Edits to an antibody Fv modelled against Staphylococcus aureus NrdI

The target is protein NrdI from Staphylococcus aureus: MKIIYFSFTGNVRRFIKRTELENTLEITAENCMEPVHEPFIIVTGTIGFGEVPEPVQSFLEVNHQYIRGVAASGNRNWGLNFAKAGRTISEEYNVPLLMKFELHGKNKDVIEFKNKVGNFNENHGREKVQSY

The starting Fv, numbered sequentially along each chain, is: VH: EVQLVESGGGLVQPGGSLRLSCAASGFIIQYYTMNWVRQAPGKGLEWVGQIRSLAEGSTTHYAESVKGRFTISRDDSKNSLYLQMNSLKTEDTAVYYCARFGLLLNKEEYWGQGTTVTVSS VL: DIVMTQTPLSLSVTPGQPASISCKSSQSLVGNSGKTFLNWVLQKPGQSPQRLIYEASNRDSGVPDRFSGSGSGTDFTLKISRVEAEDVGVYYCMQTRGLPTFGQGTKLEIK

A model of the two together, with the target as the first chain:
């Protein structure tokens, strides 16, 4: 499963690096409008009051048919807006919100993400799951 | 609570230059595509140009009528957007608005009050 | 560039009567996601523009339900079921499928 991610401050980048997953792509200014031709899970930071980063929106406008799930980083001090970008993407594209994590995540969050990615590969091309 | 406030308008002769400013509050300007829109006296709205978010490379795009004469920039430390207008023509006489347009997932849209530019001999 | 054409350019309406504004685009405004990048913007006298409708048919917060948007692809309509005095101003259709462009505007006046 390909992991597409976007990082504002390096939090998501550090999280992804700690997973040691190899099939990963960071969204950048140069690639945010480029098609990918394979299923992916997106991992994004959150901006403002729980909003989705614009490069992530641009990427999904081109690649929405391949999204299979989402995870989001945020700050728990935002309460109901904590990692809200993940919920927004999950609802818009009808894909499972796999997890939320704070900043660059704890070691348990990295383990949880890797397990969810592994389980997700067993469910190719199928329905959406509201999980958490 | 979100505000966009334009300034720097005034009277300028044809061929002159002018720099408009747009101060943003209530949001961090570098995260969003920002636009300039103008309205000539008694006329409709005309999009002038935009600067894309920092994470999208801060690329700029312009209407053909201003390309090569106008330059959009952003100062993220001042949370401000700028429009540098050079080689001004009488056709550039307008009220200039800065705006943040809604997108697919971030739907909020904001407009400033506008600043008036008059290009006249 | 995507050209937006509005009709009529001017309306004079008796209070309480309906109004209808048409907008046509030179290209489809449907994005890859299936969403329609067509907005309706109102500029009241002496005010800055403000959006009324986004994605062709969704009312912004605070917009009365007498305003409705419809259409798809290249043909769009804004309707006001019963015009009120506060509705006077200039209505623009606007697209964001590509670099933004506006229709010419439709001036709404009360008879």
């Amino acid at each position: 499963m390909k992991i597409i991610y976007f990082s504002f401050t390096g939090n998501v980048r550090r999280f992804i690096k700690r997973t040691e997953l190899e099939n990963t792509l960071e969204i950048t200014a140069e690639n945010c409008m480029e098609p990918v031709h394979e299923p992916f899970i997106i991992v994004t930071g959150t901006i403002g009051f729980g909003e989705v980063p614009e490069p992530v929106q641009s990427f999904l406008e081109v690649n929405h048919q391949y999204i299979r799930g989402v995870a989001a980083s945020g700050n728990r001090n935002w309460g109901l807006n904590f990692a809200k970008a993940g919920r927004t993407i999950s609802e818009e594209y009808n894909v499972p919100l796999l997890m939320k994590f704070e900043l660059h995540g704890k070691n348990k969050d990295v383990i949880e993400f890797k397990n969810k990615v592994g389980n997700f590969n067993e469910n190719h091309g199928r329905e959406k799951v509201q999980s958490y | 609570e979100v505000q966009l406030v334009e300034s720097g308008g005034g009277l300028v002769q044809p061929g002159g230059s002018l720099r408009l400013s747009c101060a943003a509050s209530g949001f961090i300007i570098q995260y969003y595509t920002m636009n300039w829109v103008r309205q000539a006296p008694g006329k409709g709205l005309e999009w002038v140009g935009q600067i894309r978010s920092l994470a999208e490379g801060s690329t700029t795009h312009y209407a053909e009528s201003v390309k090569g004469r106008f330059t959009i920039s952003r100062d993220d430390s001042k949370n401000s957007l700028y429009l540098q207008m050079n080689s001004l023509k009488t056709e550039d006489t307008a009220v200039y608005y800065c705006a943040r347009f809604g997108l697919l997932l971030n739907k909020e849209e904001y407009w400033g009050q506008g600043t008036t530019v008059t290009v006249s001999s | 560039d995507i050209v937006m054409t509005q009709t009529p350019l001017s309306l004079s309406v008796t209070p309480g009567q309906p109004a209808s504004i048409s907008c046509k685009s030179s290209q489809s405004l449907v994005g890859n996601s299936g969403k329609t990048f067509l907005n309706w913007v109102l500029q009241k006298p002496g005010q800055s523009p403000q959006r009324l409708i986004y994605e062709a048919s969704n009312r912004d917060s605070g917009v009365p339900d007498r305003f409705s948007g419809s259409g798809s692809g290249t043909d769009f309509t804004l309707k006001i079921s019963r015009v009120e005095a506060e509705d006077v101003g200039v209505y623009y259709c606007m697209q964001t499928r590509g670099l933004p462009t506006f229709g010419q505007g439709t001036k709404l006046e009360i008879k």

Every gain, loss and neutral effect described here, like every structure, is a computational estimate rather than a measurement.

Trial 1 changes heavy-chain Glu56 to Met in CDR-H2. The glutamate hydrogen-bonds to target Ser58 and lies against target Pro55 and the like-charged Glu54. The edit ranks higher than the starting design and becomes the reference, the best design so far. Methionine gives up the hydrogen bond but keeps the packing and reaches target Cys32, while heavy-chain Ser53 gains a hydrogen bond to target Glu54. Relief of charge repulsion and added nonpolar contact probably both help.

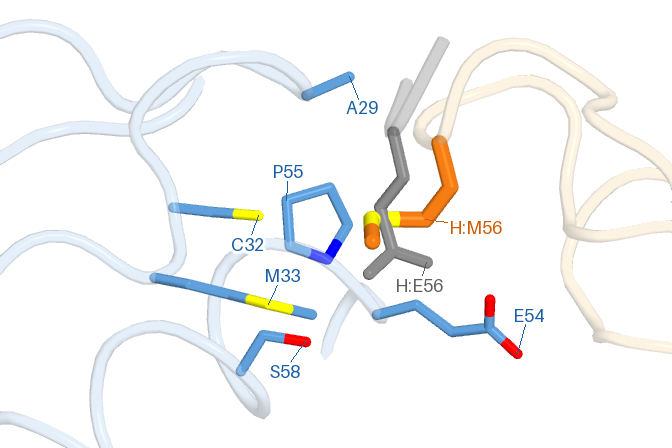
Heavy-chain Glu56 to Met is shown near target Cys32, Glu54 and Pro55, with the old side chain gray, the new one orange and target residues blue. Only one of the repeated predictions is pictured each time, with dashes for its possible hydrogen bonds; the text follows the consensus of the predictions, so the two can differ.

Trial 2 changes heavy-chain Tyr31 to Leu in CDR-H1, where the tyrosine rests on target Phe8, Ile47 and Gly48. The variant ranks about level with the reference and is not kept. Leucine still meets target Phe8 and Ile47, suggesting that this patch does not require an aromatic partner.

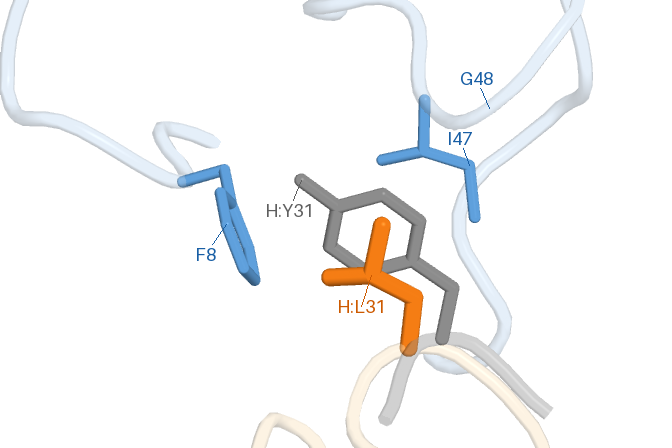
Heavy-chain Tyr31 to Leu is shown with target Phe8, Ile47 and Gly48.

In trial 3, heavy-chain Ser53 to His replaces a small CDR-H2 residue that touches and hydrogen-bonds to target Glu54. The design comes out far behind in the prediction. Its placement on the target is too uncertain to assign contacts, but the ring may be too large for the site.

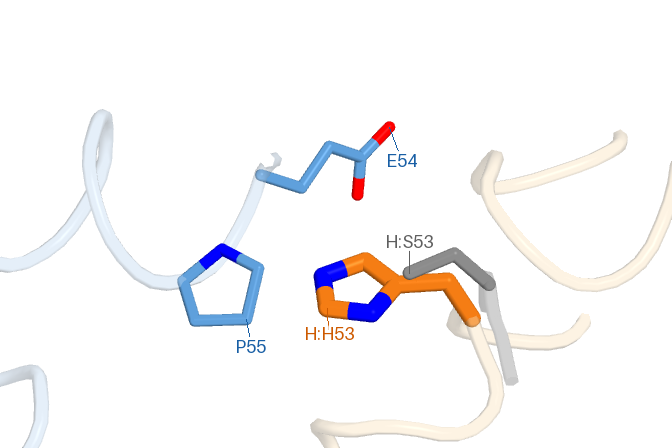
Heavy-chain Ser53 to His is shown with target Glu54 and Pro55.

Trial 4 tests heavy-chain Met56 to Ile, replacing the side chain that spans target Cys32, Glu54 and Pro55. This is computed to be strongly unfavorable. Isoleucine retains only target Pro55, so hydrophobicity alone seems insufficient without the reach of an unbranched chain.

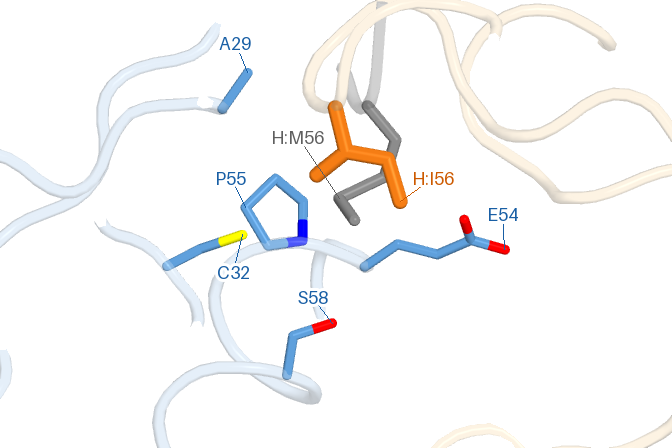
Heavy-chain Met56 to Ile is shown with target Cys32, Glu54 and Pro55.

Trial 5 changes light-chain Asn32 to Ser in CDR-L1, where the backbone hydrogen-bonds to target Glu61 and His64. The ranking is essentially unchanged, and the reference stands. Serine makes the same backbone bonds, which likely explains why the exchange matters little.

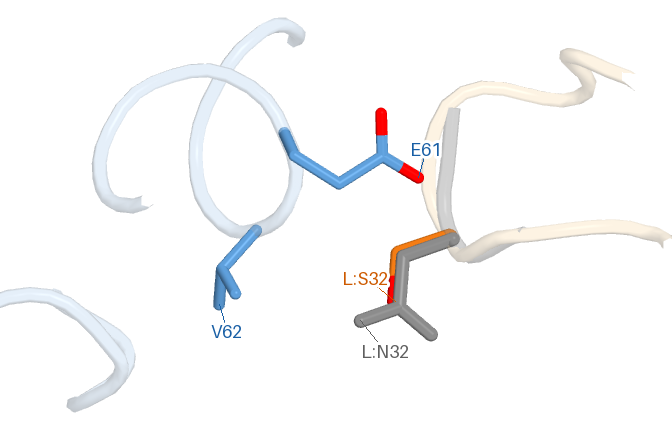
Light-chain Asn32 to Ser is shown with target Glu61 and Val62.

Trial 6 changes heavy-chain Ser53 to Lys, removing the hydroxyl beside target Glu54. The variant ranks far lower. No reliable binding arrangement emerges. Although a positive charge might seem suited to a glutamate, lysine, like histidine, probably needs more room than is available.

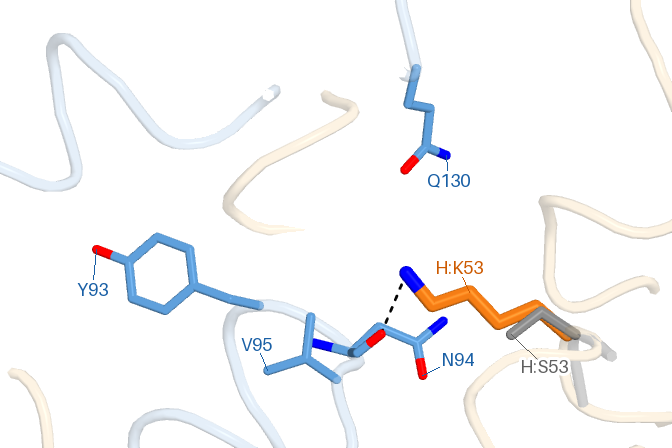
Heavy-chain Ser53 to Lys is shown with target Tyr93, Asn94, Val95 and Gln130, with the old binder overlaid on the new pose.

In trial 7, heavy-chain Ala55 to Trp enlarges a CDR-H2 residue that sits against target Phe8 and Pro55. The edit is computed to be unfavorable. Tryptophan adds target Phe6, but heavy-chain Tyr31 loses target Phe8 and heavy-chain Leu104 loses target Glu61. The large ring may win its contact at the expense of the fit elsewhere.

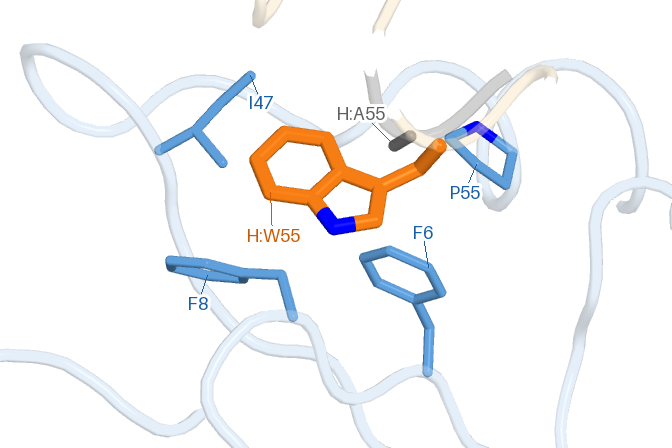
Heavy-chain Ala55 to Trp is shown with target Phe6, Phe8 and Pro55.

Trial 8 changes heavy-chain Tyr31 to Glu, removing the ring that lies on target Phe8, Ile47 and Gly48. It comes out slightly ahead in the prediction and becomes the reference. Glutamate keeps the first two contacts and hydrogen-bonds to the backbone of target Gly48, a plausible source of the small gain.

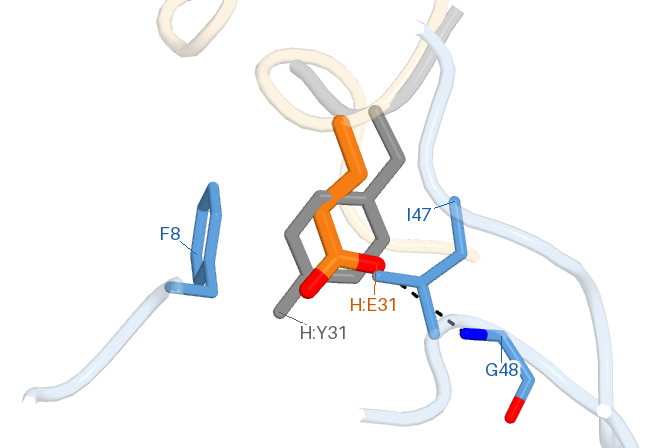
Heavy-chain Tyr31 to Glu is shown with target Phe8, Ile47 and Gly48.

Trial 9 applies heavy-chain Met56 to Ile to this new reference, in which methionine still touches target Cys32, Glu54 and Pro55. The result ranks lower. Isoleucine now holds target Glu54 as well as Pro55 but again misses Cys32, supporting the idea that reach matters.

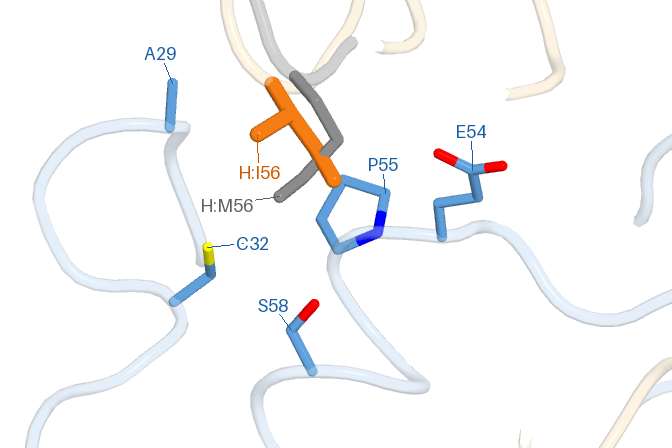
Heavy-chain Met56 to Ile is shown with target Ala29, Cys32, Glu54 and Pro55.

Trial 10 changes heavy-chain Glu108 to Asn in CDR-H3, where the glutamate only grazes target Glu51. The edit is computed to be slightly favorable and is carried into the reference. Asparagine hydrogen-bonds to target Glu51, and heavy-chain Tyr32 gains a bond to the backbone of target Gly48. A neutral hydrogen-bond donor probably suits the target carboxylate better than another acid does.

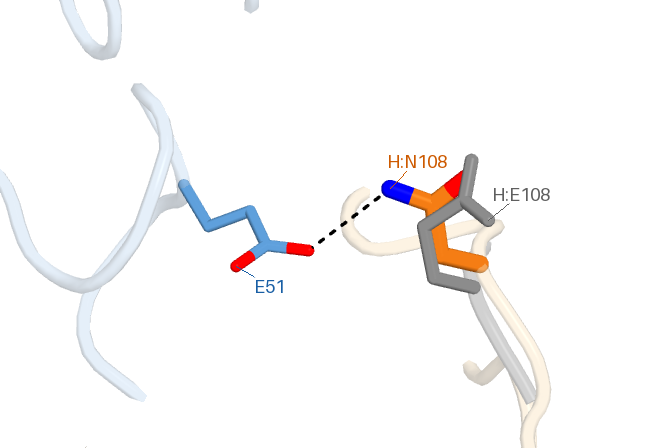
Heavy-chain Glu108 to Asn is shown with target Glu51.

In trial 11, heavy-chain Met56 to Pro replaces the residue lying across target Cys32, Glu54 and Pro55. The design ranks far lower. Proline instead touches target Thr28 and forms a backbone-to-backbone hydrogen bond with target Ala29, while heavy-chain Ser53 loses a bond to target Glu54. The short, rigid residue appears to change how the loop sits on the target.

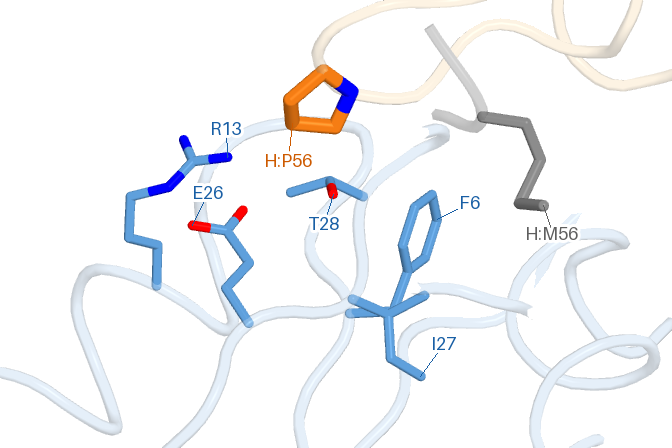
Heavy-chain Met56 to Pro is shown with target Phe6, Glu26, Ile27 and Thr28, with the old binder overlaid on the new pose.

Trial 12 makes heavy-chain Ser53 to Lys in the current reference, where serine bonds to target Glu54 through both backbone and side chain. The prediction puts it far behind. Once more the complex cannot be modelled with confidence, consistent with a need for a small residue here.

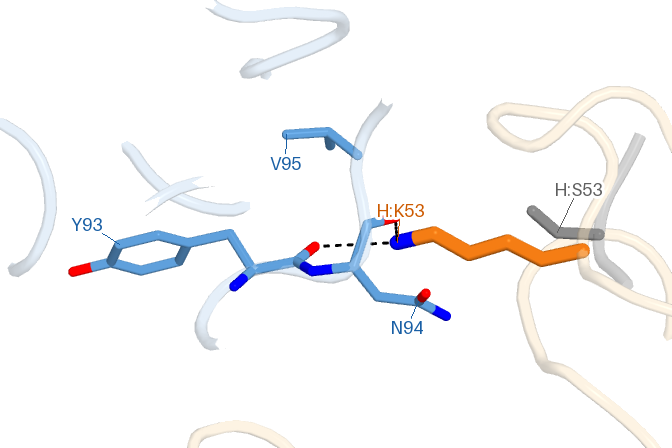
Heavy-chain Ser53 to Lys is shown with target Tyr93, Asn94 and Val95, with the old binder overlaid on the new pose.

Trial 13 changes heavy-chain Asn106 to Leu in CDR-H3. The asparagine contacts target Glu51 and Gln57, bonding through its side chain to the target Val52 backbone and through its own backbone to target Gln57. The edit is computed to be strongly unfavorable. Leucine keeps only target Glu51, and heavy-chain Asn108 loses its bond to that residue. Since leucine is similar in size, the amide's hydrogen bonding is probably what positions this loop.

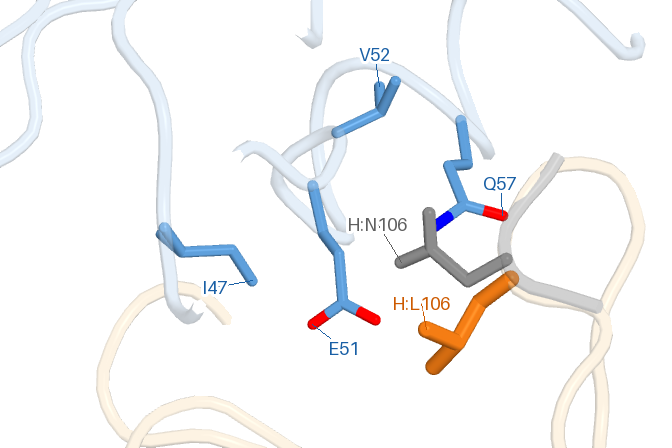
Heavy-chain Asn106 to Leu is shown with target Glu51, Val52 and Gln57.

Trial 14 changes heavy-chain Lys107 to Phe, at a CDR-H3 position in marginal contact with target Glu92. The variant ranks lower. Phenylalanine finds no stable partner, and heavy-chain Leu105 trades target Tyr93 for Thr88. These contacts do not clearly explain the result, though losing a positive charge near an acidic surface may contribute.

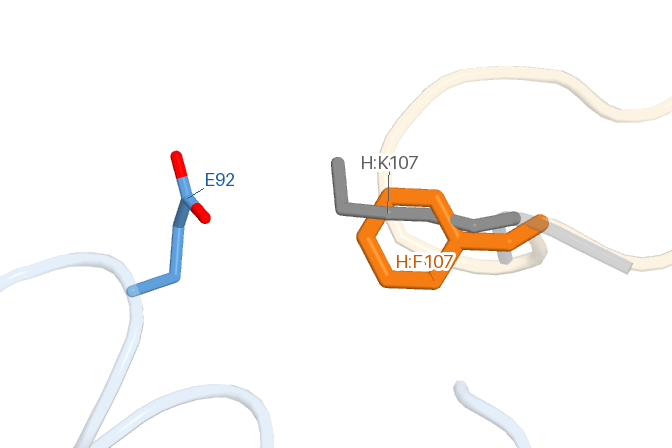
Heavy-chain Lys107 to Phe is shown with target Glu92.

In trial 15, heavy-chain Tyr32 to His replaces a CDR-H1 ring that leans on target Ile47 and Glu51 and hydrogen-bonds to target Glu51 and the Gly48 backbone. The effect is computed to be about neutral, and tyrosine stays. Histidine retains only the bond to target Glu51, which may be the interaction that matters most here.

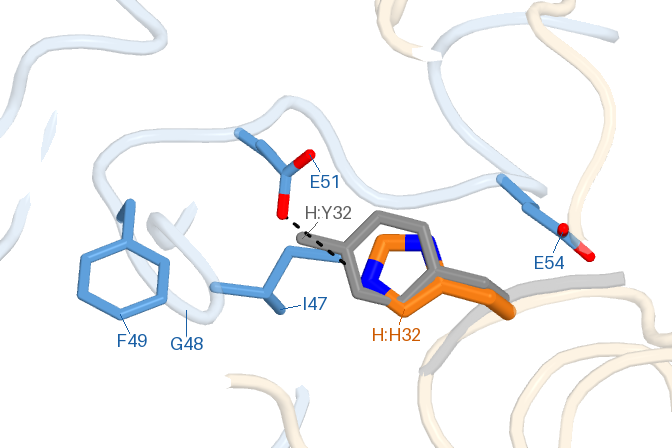
Heavy-chain Tyr32 to His is shown with target Ile47, Gly48 and Glu51.

Trial 16 changes heavy-chain Leu103 to Trp in CDR-H3, where leucine just brushes target Gln57. The two designs come out about even in the prediction, so the reference holds. Tryptophan settles against target Gln57 and Ser58, but heavy-chain Leu105 and Asn106 lose their packing with target Gln57. The gains and losses may cancel.

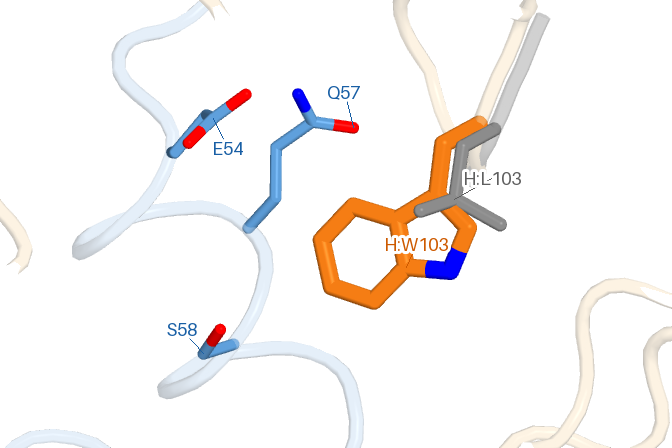
Heavy-chain Leu103 to Trp is shown with target Glu54, Gln57 and Ser58.

Trial 17 changes light-chain Lys35 to His in CDR-L1, where lysine forms a salt bridge with target Glu92. The variant ranks about the same and is not adopted. Histidine hydrogen-bonds to the same glutamate, apparently an adequate substitute.

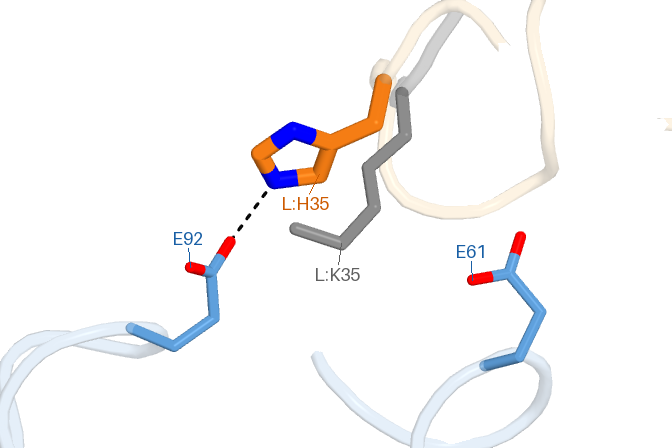
Light-chain Lys35 to His is shown with target Glu61 and Glu92.

The best design overall combines three heavy-chain edits, Glu56 to Met, Tyr31 to Glu and Glu108 to Asn. It ranks far higher than the starting design, and its interface is predicted with confidence. The bond from heavy-chain Glu31 to target Gly48 is absent from this model, so the reason for that edit's slight benefit remains uncertain.

Its sequence is: VH: EVQLVESGGGLVQPGGSLRLSCAASGFIIQEYTMNWVRQAPGKGLEWVGQIRSLAMGSTTHYAESVKGRFTISRDDSKNSLYLQMNSLKTEDTAVYYCARFGLLLNKNEYWGQGTTVTVSS VL: DIVMTQTPLSLSVTPGQPASISCKSSQSLVGNSGKTFLNWVLQKPGQSPQRLIYEASNRDSGVPDRFSGSGSGTDFTLKISRVEAEDVGVYYCMQTRGLPTFGQGTKLEIK

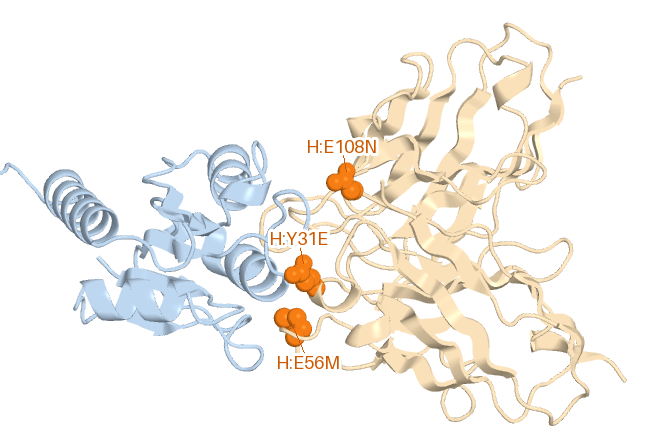
The whole final complex is shown with the target pale blue, the binder pale orange and the side chains that differ from the start as orange spheres.

The predictions favor a binder that meets this target's glutamates with hydrogen-bond donors or positive charge. Target Glu54 is held by the small, polar heavy-chain Thr33 and Ser53, and target Glu51 by heavy-chain Arg100, Asn108 and Tyr32, where histidine also serves. Light-chain Asn32, Ser33 and Phe37 engage target Glu61, while lysine or histidine at light-chain position 35 pairs with target Glu92. Heavy-chain Asn106 supplies an amide for the target Val52 backbone.

For packing, the predictions favor a long, flexible methionine at heavy-chain position 56 and a small alanine at 55, with the unedited heavy-chain Leu104 and Leu105 covering the surface around target Gln57. Heavy-chain positions 31 and 103 are more tolerant, with a slight preference for glutamate at 31. The heavy-chain choices computed to be worth avoiding are bulk at 53 or 55, glutamate, isoleucine or proline at 56, and a hydrophobic replacement for Asn106 or Lys107.